The target was an IS110 family transposase from Enterobacterales, possibly a single domain of it, and the binder was an antibody Fv.

Target sequence: MCTLGIDVSKNKIDLCLLTAGPGGKKKHKVLTNEPAVARKVVDWLNAQKCVPESVTVVLEATGIYHENLAYGLHEAGVSVCMANPCRAREF

Starting Fv: VH: EVQLQQSGPDLVKPGASVKISCKTSGYSISFYDVHWVKQSHGKSLEWIGGIDGYDDKTSYNQKFKDKATMTVDKSSSTGYMELRSLTSEDSAVYYCTRYIRLSPNGGYIAYWGQGTLVTVSS VL: DIQMTQTTSSLSASLGDRVTITCSASQGVSNYLNWYQQKPDGTVKLLIYYADNLNSGVPSRFSGSGSGTDYSLTISNLEPEDIATYYCQQDSSSPSTFGGGTKLEIK

A model of the two together, with the target as the first chain:
């Protein structure tokens, strides 16, 4: 099972993916927050071999910019939860 | 639960057309590709083509480009394939499928409809 | 077009046996090789994708292996519900193509 945290802002979303099991790899991606973004999230999950219906997505509950993404992911068959997103710290 | 429900069997005359429907549930058709596959009696599977549920972009097997037309209705989450100018060689079971892209280079079929039998009688 | 060959069209085996079904491509397919199970009633399911990835909900007795032009599907402990026809498919080059199928029967 894969777990995806998403930090949503007006113009972009930051993705943090934890792949299968304890000690799974963290993978990061930034996407433009545009109407097609939910489709691009699904495409990225598929490329990581994460089955969308078995992925849990955690969205940070901030502002209104996440509503279109949450609906889109739900329509794609992804489970969406509103909680603290997984955040990547990279330098 | 992901399901692809196809229209029932068709018995048609040579020269006619048939339009097969593929209703998706558990997801919106606009998020995935629909691929169509032909299986003639007791034979292997043939890929007919695919349509992107988001932008309607199509890709056809050259063998079928003059035989089949694929469309998608996003509002009803339903794909369609019309077969025209039917001959006995078109008698087959036709499957709609949900295709998953792994990369720009390829992918796989994740889910299959139950199949639609088309019989072209002389 | 890439031709996919399953040289064994029909195979009989006993319950509990280890069964291997092979699939050869006319040129390399870069692991874009998938395996499907078609039951006698016509229902089709994905077993293995991208050469060796087990699809969700498929029993762990199924496995895939291979690279380049030569690929295999293995069932490690044959069960009665495994009576089916098994197809390989390449999706590396358009048009996507399928092998001729291997019909598995239990004696």
């Amino acid at each position: 099972m894969c777990t995806l945290g998403i930090d949503v802002s007006k113009n972009k979303i930051d993705l943090c993916l934890l792949t299968a099991g304890p000690g799974g790899k963290k993978k990061h991606k930034v996407l433009t927050n545009e109407p097609a973004v939910a489709r691009k999230v699904v495409d990225w999950l598929n490329a990581q071999k994460c089955v969308p219906e078995s992925v849990t997505v955690v969205l940070e509950a901030t502002g209104i910019y996440h509503e279109n993404l949450a609906y889109g992911l739900h329509e794609a068959g992804v489970s969406v939860c509103m909680a603290n997103p997984c955040r990547a710290r990279e330098f | 639960e992901v399901q692809l429900q196809q229209s029932g069997p068709d018995l048609v005359k040579p020269g006619a057309s048939v339009k097969i429907s593929c209703k998706t549930s558990g997801y919106s058709i606009s998020f995935y590709d629909v691929h169509w596959v032909k299986q003639s009696h007791g034979k292997s599977l043939e890929w007919i083509g695919g349509i992107d549920g988001y932008d309607d972009k199509t890709s056809y097997n050259q063998k079928f480009k003059d035989k089949a037309t694929m469309t998608v209705d996003k509002s009803s989450s339903t794909g369609y394939m019309e077969l025209r100018s039917l001959t006995s060689e078109d008698s087959a079971v036709y499957y709609c499928t949900r295709y998953i892209r792994l990369s720009p280079n390829g992918g796989y079929i994740a889910y299959w409809g139950q199949g639609t039998l088309v019989t072209v009688s002389s | 077009d890439i031709q996919m060959t399953q040289t064994t069209s029909s195979l009989s085996a006993s319950l509990g046996d280890r069964v291997t079904i092979t699939c050869s491509a006319s040129q390399g397919v870069s692991n874009y090789l998938n395996w499907y199970q078609q039951k006698p009633d016509g229902t089709v399911k994905l077993l293995i994708y991208y050469a060796d990835n087990l699809n969700s909900g498929v029993p762990s007795r199924f496995s895939g292996s291979g690279s380049g032009t030569d690929y295999s599907l293995t069932i490690s402990n044959l069960e009665p519900e495994d009576i089916a026809t098994y197809y390989c498919q390449q999706d590396s080059s358009s048009p996507s193509t399928f092998g001729g199928g291997t019909k598995l029967e239990i004696k």

The site comprised helical residues, including A38, R39, V42, N46, G72, E75 and A76, and loop residues, including A36, K49 and E53. Binder residues are prefixed HC (heavy chain) or LC (light chain) and numbered sequentially along each chain; unprefixed residues belong to the target. All structures and binding effects described here were predicted, not measured. Each round modified the best design so far, termed the incumbent.

## Round 1: HC F31H, HC Y54F

Per the model, HC F31H with HC Y54F probably raised affinity, and both were kept. In CDR-H1, HC F31 had packed against A38, R39, G72, E75 and A76. Histidine retained the packing on G72, E75 and A76 and added hydrogen bonds to E75 and the G72 backbone. In CDR-H2, HC F54 lay against A36 as tyrosine had. Elsewhere, HC R101 gained a salt bridge with D43, and LC Y50 lost its packing on K49. Neither substitution could be credited separately.

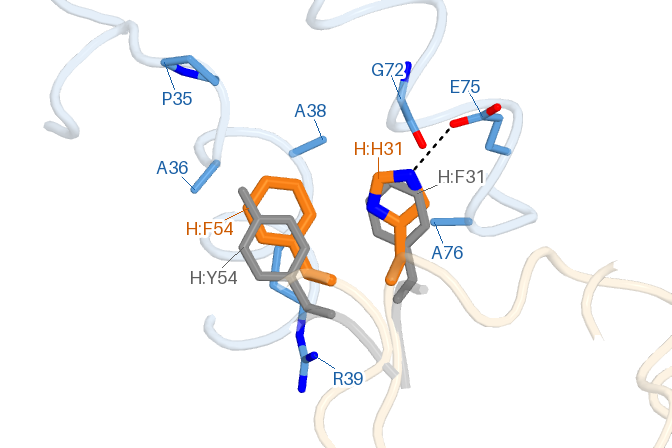
HC F31H and HC Y54F near A36, R39, G72 and E75, with old side chains gray, new ones orange and target residues blue. Here and below, any dashes link polar atoms that lie close in one sampled model; the text counts only contacts that most of the models share.

## Round 2: HC Y27L, HC H31F

The binder carrying HC Y27L and HC H31F was predicted to bind far more weakly than the incumbent and was discarded. HC Y27 of CDR-H1 had only grazed E53, E75 and A76, while the histidine had supplied hydrogen bonds that a phenyl ring cannot. The variant could not be placed reliably on the target, so the cause remained open.

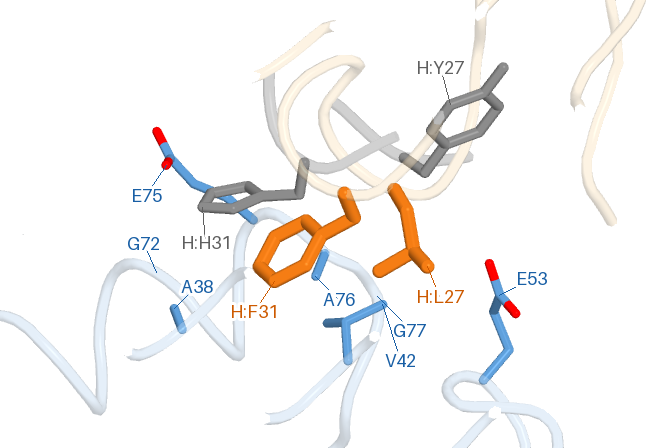
HC Y27L and HC H31F laid onto the incumbent's pose, near E53, G72, E75 and A76.

## Round 3: HC D33W, HC A110L, LC N53D

The variant with HC D33W, HC A110L and LC N53D was a much stronger predicted binder and became the incumbent. In CDR-H3, HC L110 packed on V51, where alanine had made no lasting contact. In CDR-L2, LC D53 kept the packing on K49 and added a salt bridge. In CDR-H1, HC W33 gave up the aspartate's salt bridge and merely brushed R39, against which HC F54 now packed. HC R101 lost both its bridge to D43 and its unfavorable proximity to R39. The new hydrophobic contacts and charge pair plausibly outweighed the losses.

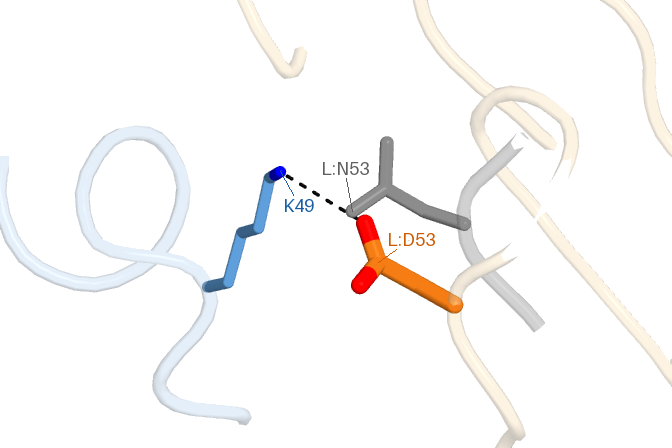
LC N53D beside K49.

## Round 4: HC H31F

With HC H31F alone, the modelled complex was tighter than the incumbent's, and the substitution was retained. Phenylalanine gave up the hydrogen bonds to G72 and E75 but extended the packing to A38 and R39. Covering these small residues and the aliphatic parts of the charged ones apparently mattered more than polar bonding. In hindsight, this pointed to HC Y54F as the benefit in round 1 and HC Y27L as the liability in round 2, although the backgrounds differed.

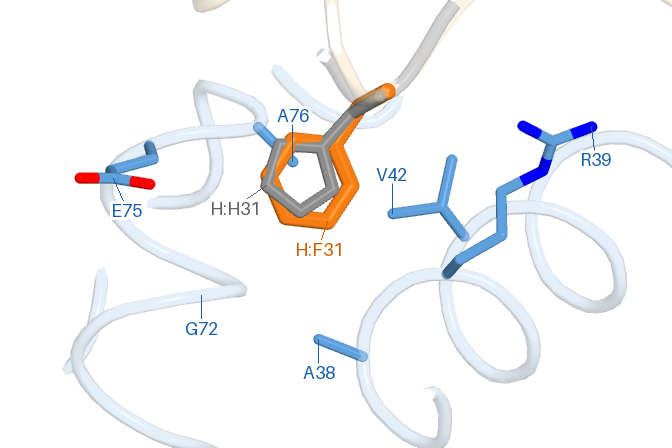
HC H31F among A38, R39, V42, G72, E75 and A76.

## Round 5: HC I109L, HC L110A

According to the model, HC I109L with HC L110A probably lowered affinity, so the incumbent stood. Neither residue at HC 109 contacted the target consistently, whereas shortening HC L110 removed the packing on V51. That loss was the likelier cause, in agreement with round 3, though an indirect effect of HC I109L was not excluded.

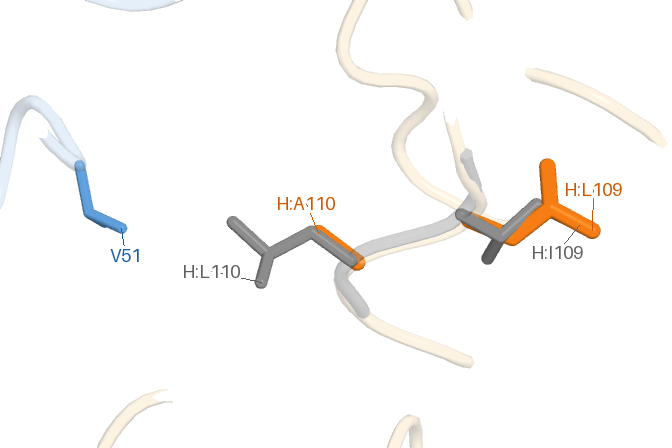
HC I109L and HC L110A, with V51.

## Round 6: LC Y49F

The binder carrying LC Y49F roughly matched the incumbent in predicted binding and was not adopted. Both rings at this framework position packed on K49, and neighboring LC Y50 regained its packing on that lysine. The hydroxyl of LC Y49 therefore seemed dispensable.

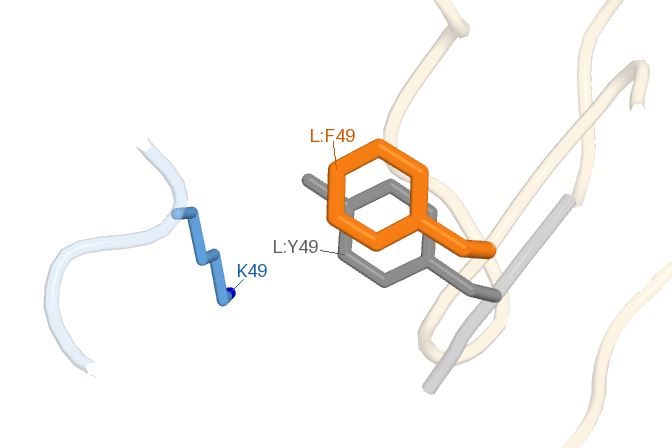
LC Y49F beside K49.

## Round 7: HC I100P

Set against the incumbent, the HC I100P variant was a far weaker predicted binder and was rejected. Proline still packed on N46, but HC Y32 lost its packing on V42 and P52, and HC V2 on E53. HC R101 again paired with D43 while approaching the like-charged R39, and HC Y27 packed on A76. Proline restricts the backbone and lacks an amide hydrogen, so it may have reshaped CDR-H3 and shifted the surrounding interface.

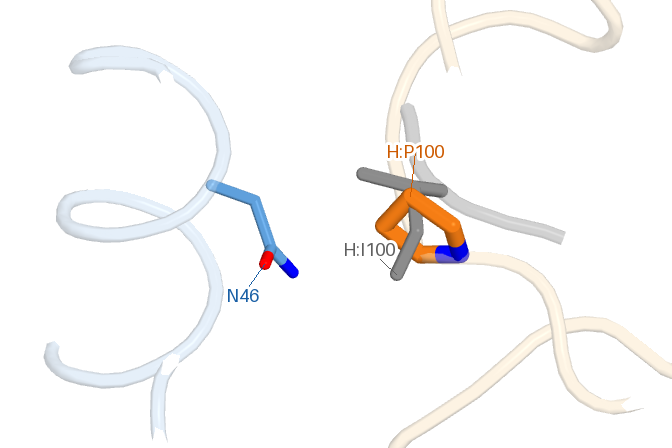
HC I100P beside N46.

## Round 8: HC Y27S, HC Y111N

The complex containing HC Y27S and HC Y111N was computed to be tighter than the incumbent's, and both were carried forward. HC S27 hydrogen-bonded to the A76 backbone, which the bulkier tyrosine had only skimmed. In CDR-H3, HC Y111 had lightly touched V51 and E53, and asparagine made no persistent contact. HC F31 gained packing on V42 and HC L102 on K49, while HC V2 and HC Y32 lost packing. Removing marginal aromatic rings may have let the loops seat better, but the substitutions were not separated.

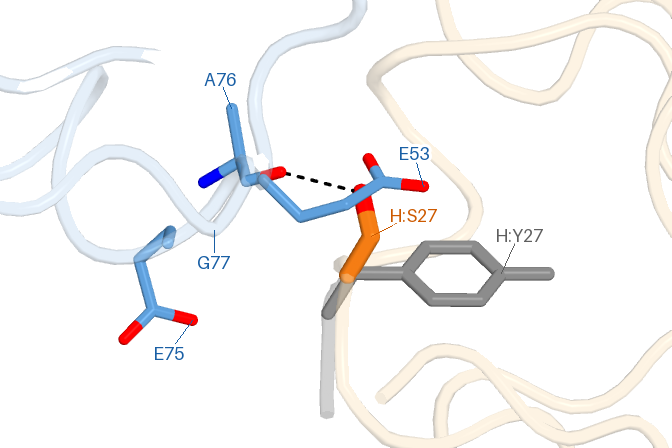
HC Y27S near E53, E75, A76 and G77.

## Round 9: HC W33Y, HC D52S, HC F54W

Per the model, HC W33Y, HC D52S and HC F54W together probably reduced affinity sharply, and none was kept. No dependable pose emerged. All the replaced residues had faced R39: HC W33 loosely, HC D52 through a salt bridge, and HC F54 through packing that also covered A36. Loss of the charge partner or crowding by the larger ring at HC 54 could have been responsible.

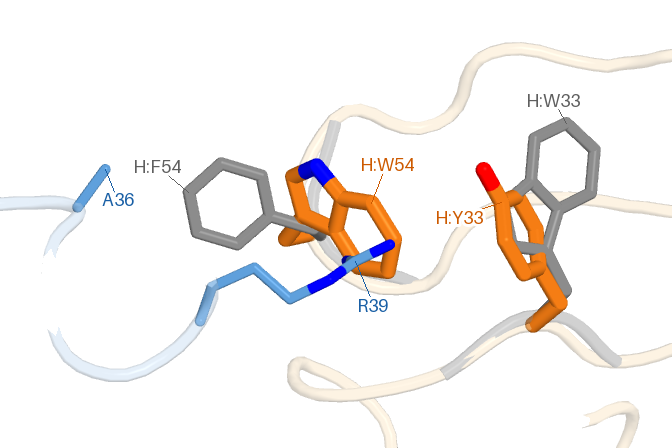
HC W33Y and HC F54W laid onto the incumbent's pose, near A36 and R39.

## Round 10: HC F31Y, LC D53K

The binder carrying HC F31Y and LC D53K underperformed the incumbent in predicted binding and was dropped. Tyrosine preserved the phenylalanine's packing except on V42. LC K53 still lay against K49 but replaced a salt bridge with a like charge, and HC L102 also lost its packing there. The charge reversal was a plausible cause, though the added hydroxyl may have contributed.

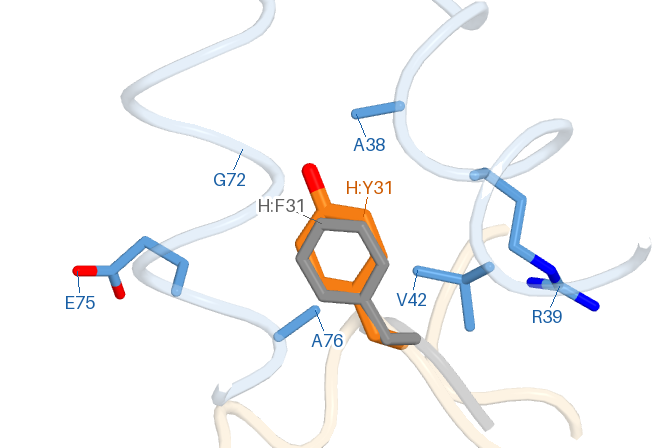
HC F31Y among A38, R39, V42, G72, E75 and A76.

## Round 11: HC S27R, LC Y50R

The variant with HC S27R and LC Y50R was a much weaker predicted binder, leaving the incumbent in place. HC R27 kept the hydrogen bond to the A76 backbone, packed on A76 and G77, and formed a salt bridge with E53, gains that did not explain the result. In CDR-L2, LC R50 only grazed K49, as tyrosine had, and HC L102 lost its packing on that lysine. Positive charge near K49 or renewed bulk at HC 27 may have been costly.

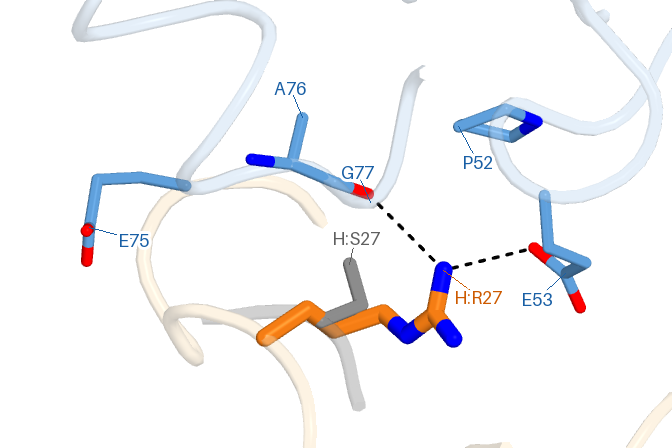
HC S27R near E53, A76 and G77.

## Round 12: HC W33P

With HC W33P, the modelled complex was about as tight as the incumbent's, and tryptophan was retained. Both residues made only glancing contact with R39. Tolerance of so different a side chain suggested that the indole itself had contributed little in round 3.

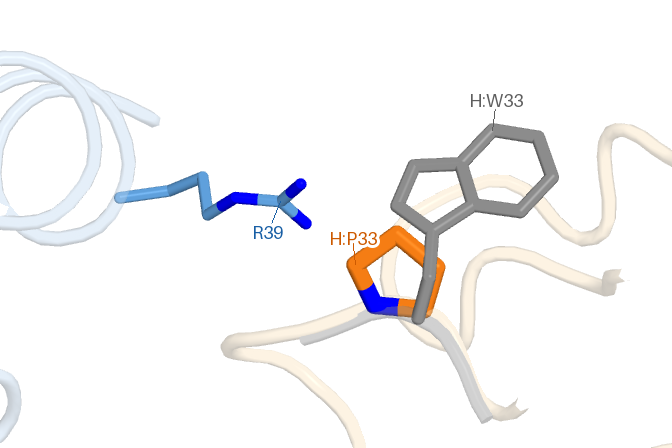
HC W33P near R39.

## Round 13: HC S28T, HC F31K

The model indicated that HC S28T with HC F31K probably cut affinity severely, and the pair was discarded. The variant had no reliable pose. In CDR-H1, HC S28 had packed on E75 and shared a backbone-to-backbone hydrogen bond with it, while HC F31 had bridged the helical surfaces. Lysine would put a flexible cation on a largely nonpolar patch beside R39, a likely penalty, although threonine's branching could also have interfered.

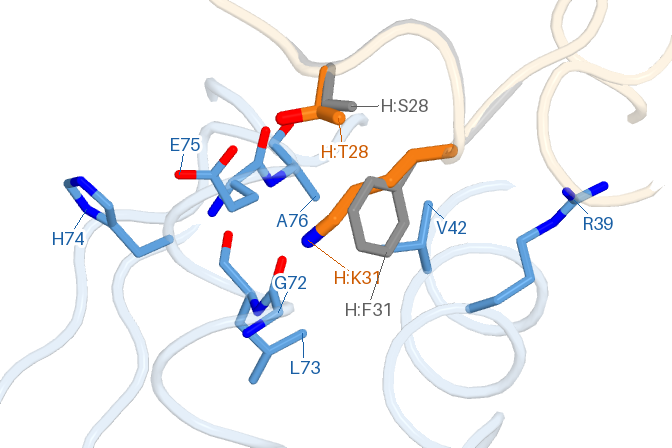
HC S28T and HC F31K laid onto the incumbent's pose, near R39, V42, E75 and A76.

## Round 14: HC G26K, HC Y108A

The binder carrying HC G26K and HC Y108A fell below the incumbent in predicted binding and was not kept. Like glycine, HC K26 only skirted A76 and G77. Alanine removed the light contact of HC Y108 with V51, and HC L102 lost its packing on K49. These small changes offered an incomplete explanation; the glycine or tyrosine may have helped shape CDR-H1 or CDR-H3, respectively.

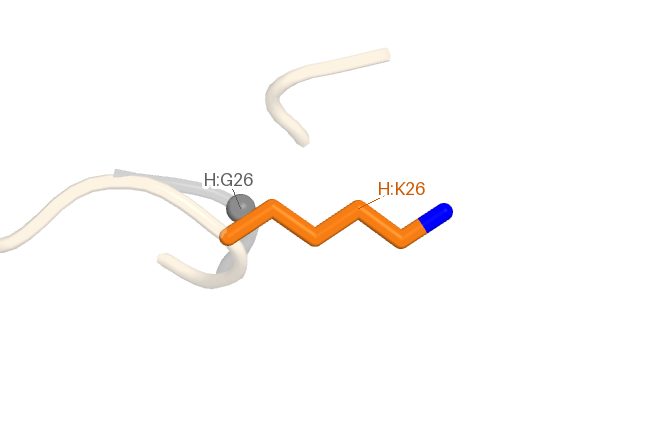
HC G26K, with no target residue close enough to be drawn.

## Round 15: LC Y50F

The LC Y50F variant was predicted to be about equivalent to the incumbent, which was retained. Either ring made only marginal contact with K49, so the hydroxyl apparently added little.

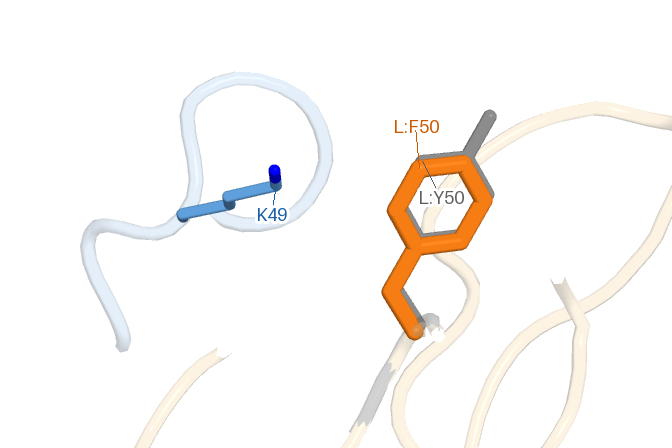
LC Y50F near K49.

## Round 16: HC S30E

The HC S30E complex was computed to be about as tight as the incumbent's, and the substitution was not adopted. This CDR-H1 serine had been at the fringe of R39. Glutamate hydrogen-bonded to R39 through its own backbone but formed no salt bridge, which may explain why the added charge brought no benefit.

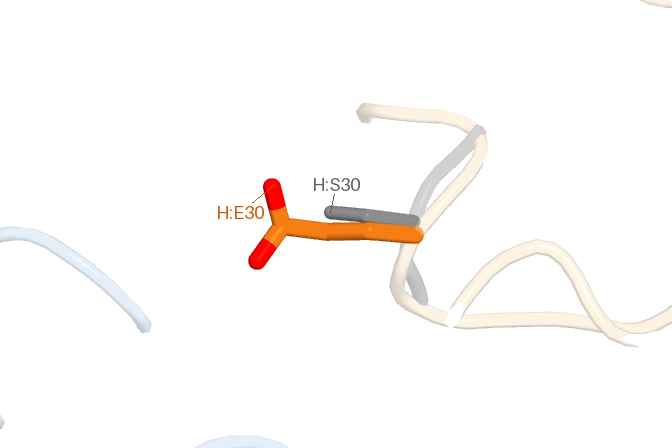
HC S30E, with no target residue close enough to be drawn.

## Round 17: HC G26I, HC I100Y

Per the model, HC G26I with HC I100Y probably lowered affinity, and the incumbent stood. HC I26 packed on E53, and HC Y100 reached P52 as well as N46. However, HC S27 exchanged its hydrogen bond to the A76 backbone for simple packing. Replacing the flexible glycine may have distorted CDR-H1, consistent with round 14, although neither round isolated HC 26.

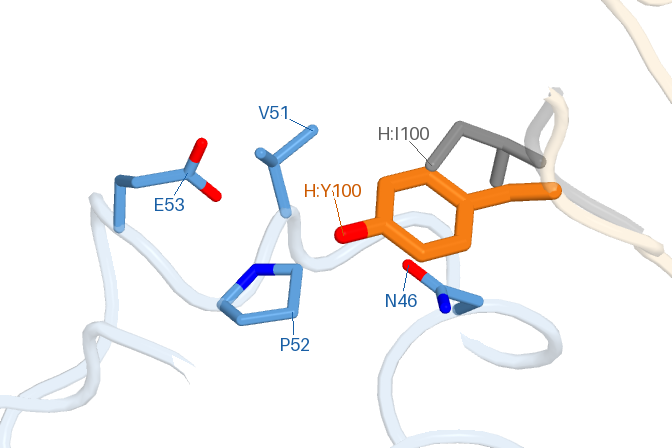
HC I100Y near N46, V51, P52 and E53.

## Final design and interface preferences

The best design was that of round 8. It carried HC Y27S, HC D33W, HC Y54F, HC A110L, HC Y111N and LC N53D, had a confidently modelled interface, and was predicted to bind far better than the starting Fv.

Final Fv: VH: EVQLQQSGPDLVKPGASVKISCKTSGSSISFYWVHWVKQSHGKSLEWIGGIDGFDDKTSYNQKFKDKATMTVDKSSSTGYMELRSLTSEDSAVYYCTRYIRLSPNGGYILNWGQGTLVTVSS VL: DIQMTQTTSSLSASLGDRVTITCSASQGVSNYLNWYQQKPDGTVKLLIYYADDLNSGVPSRFSGSGSGTDYSLTISNLEPEDIATYYCQQDSSSPSTFGGGTKLEIK

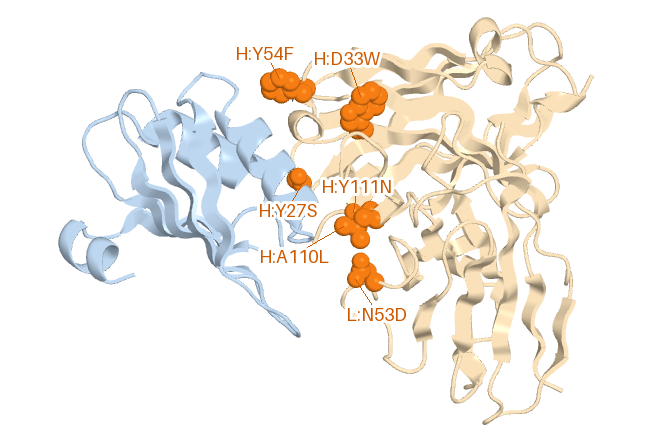
The whole final complex, with the target pale blue, the binder pale orange and side chains differing from the start as orange spheres.

The predictions favored phenylalanine at HC 31, spanning A38, R39, V42, G72, E75 and A76, with serines at HC 27 and HC 28 bonding to the backbone of A76 and E75, respectively. Further packing came from hydrophobic side chains: HC F54 on A36 and R39, HC I100 on N46, HC L110 on V51, and HC L102 and an aromatic LC 49 on K49. Charged target residues were met by opposite charges, with HC D52 at R39, LC D53 at K49 and HC R98 at E53, though these pairs were not tested individually.

Proline at HC 100 was the clearest substitution to avoid. On evidence from combined substitutions, the predictions also disfavored positive charge facing K49, lysine at HC 31, large residues at HC 27, replacement of HC G26, shortening of HC L110, and joint changes to the residues around R39. Additional contacts alone did not ensure better predicted binding.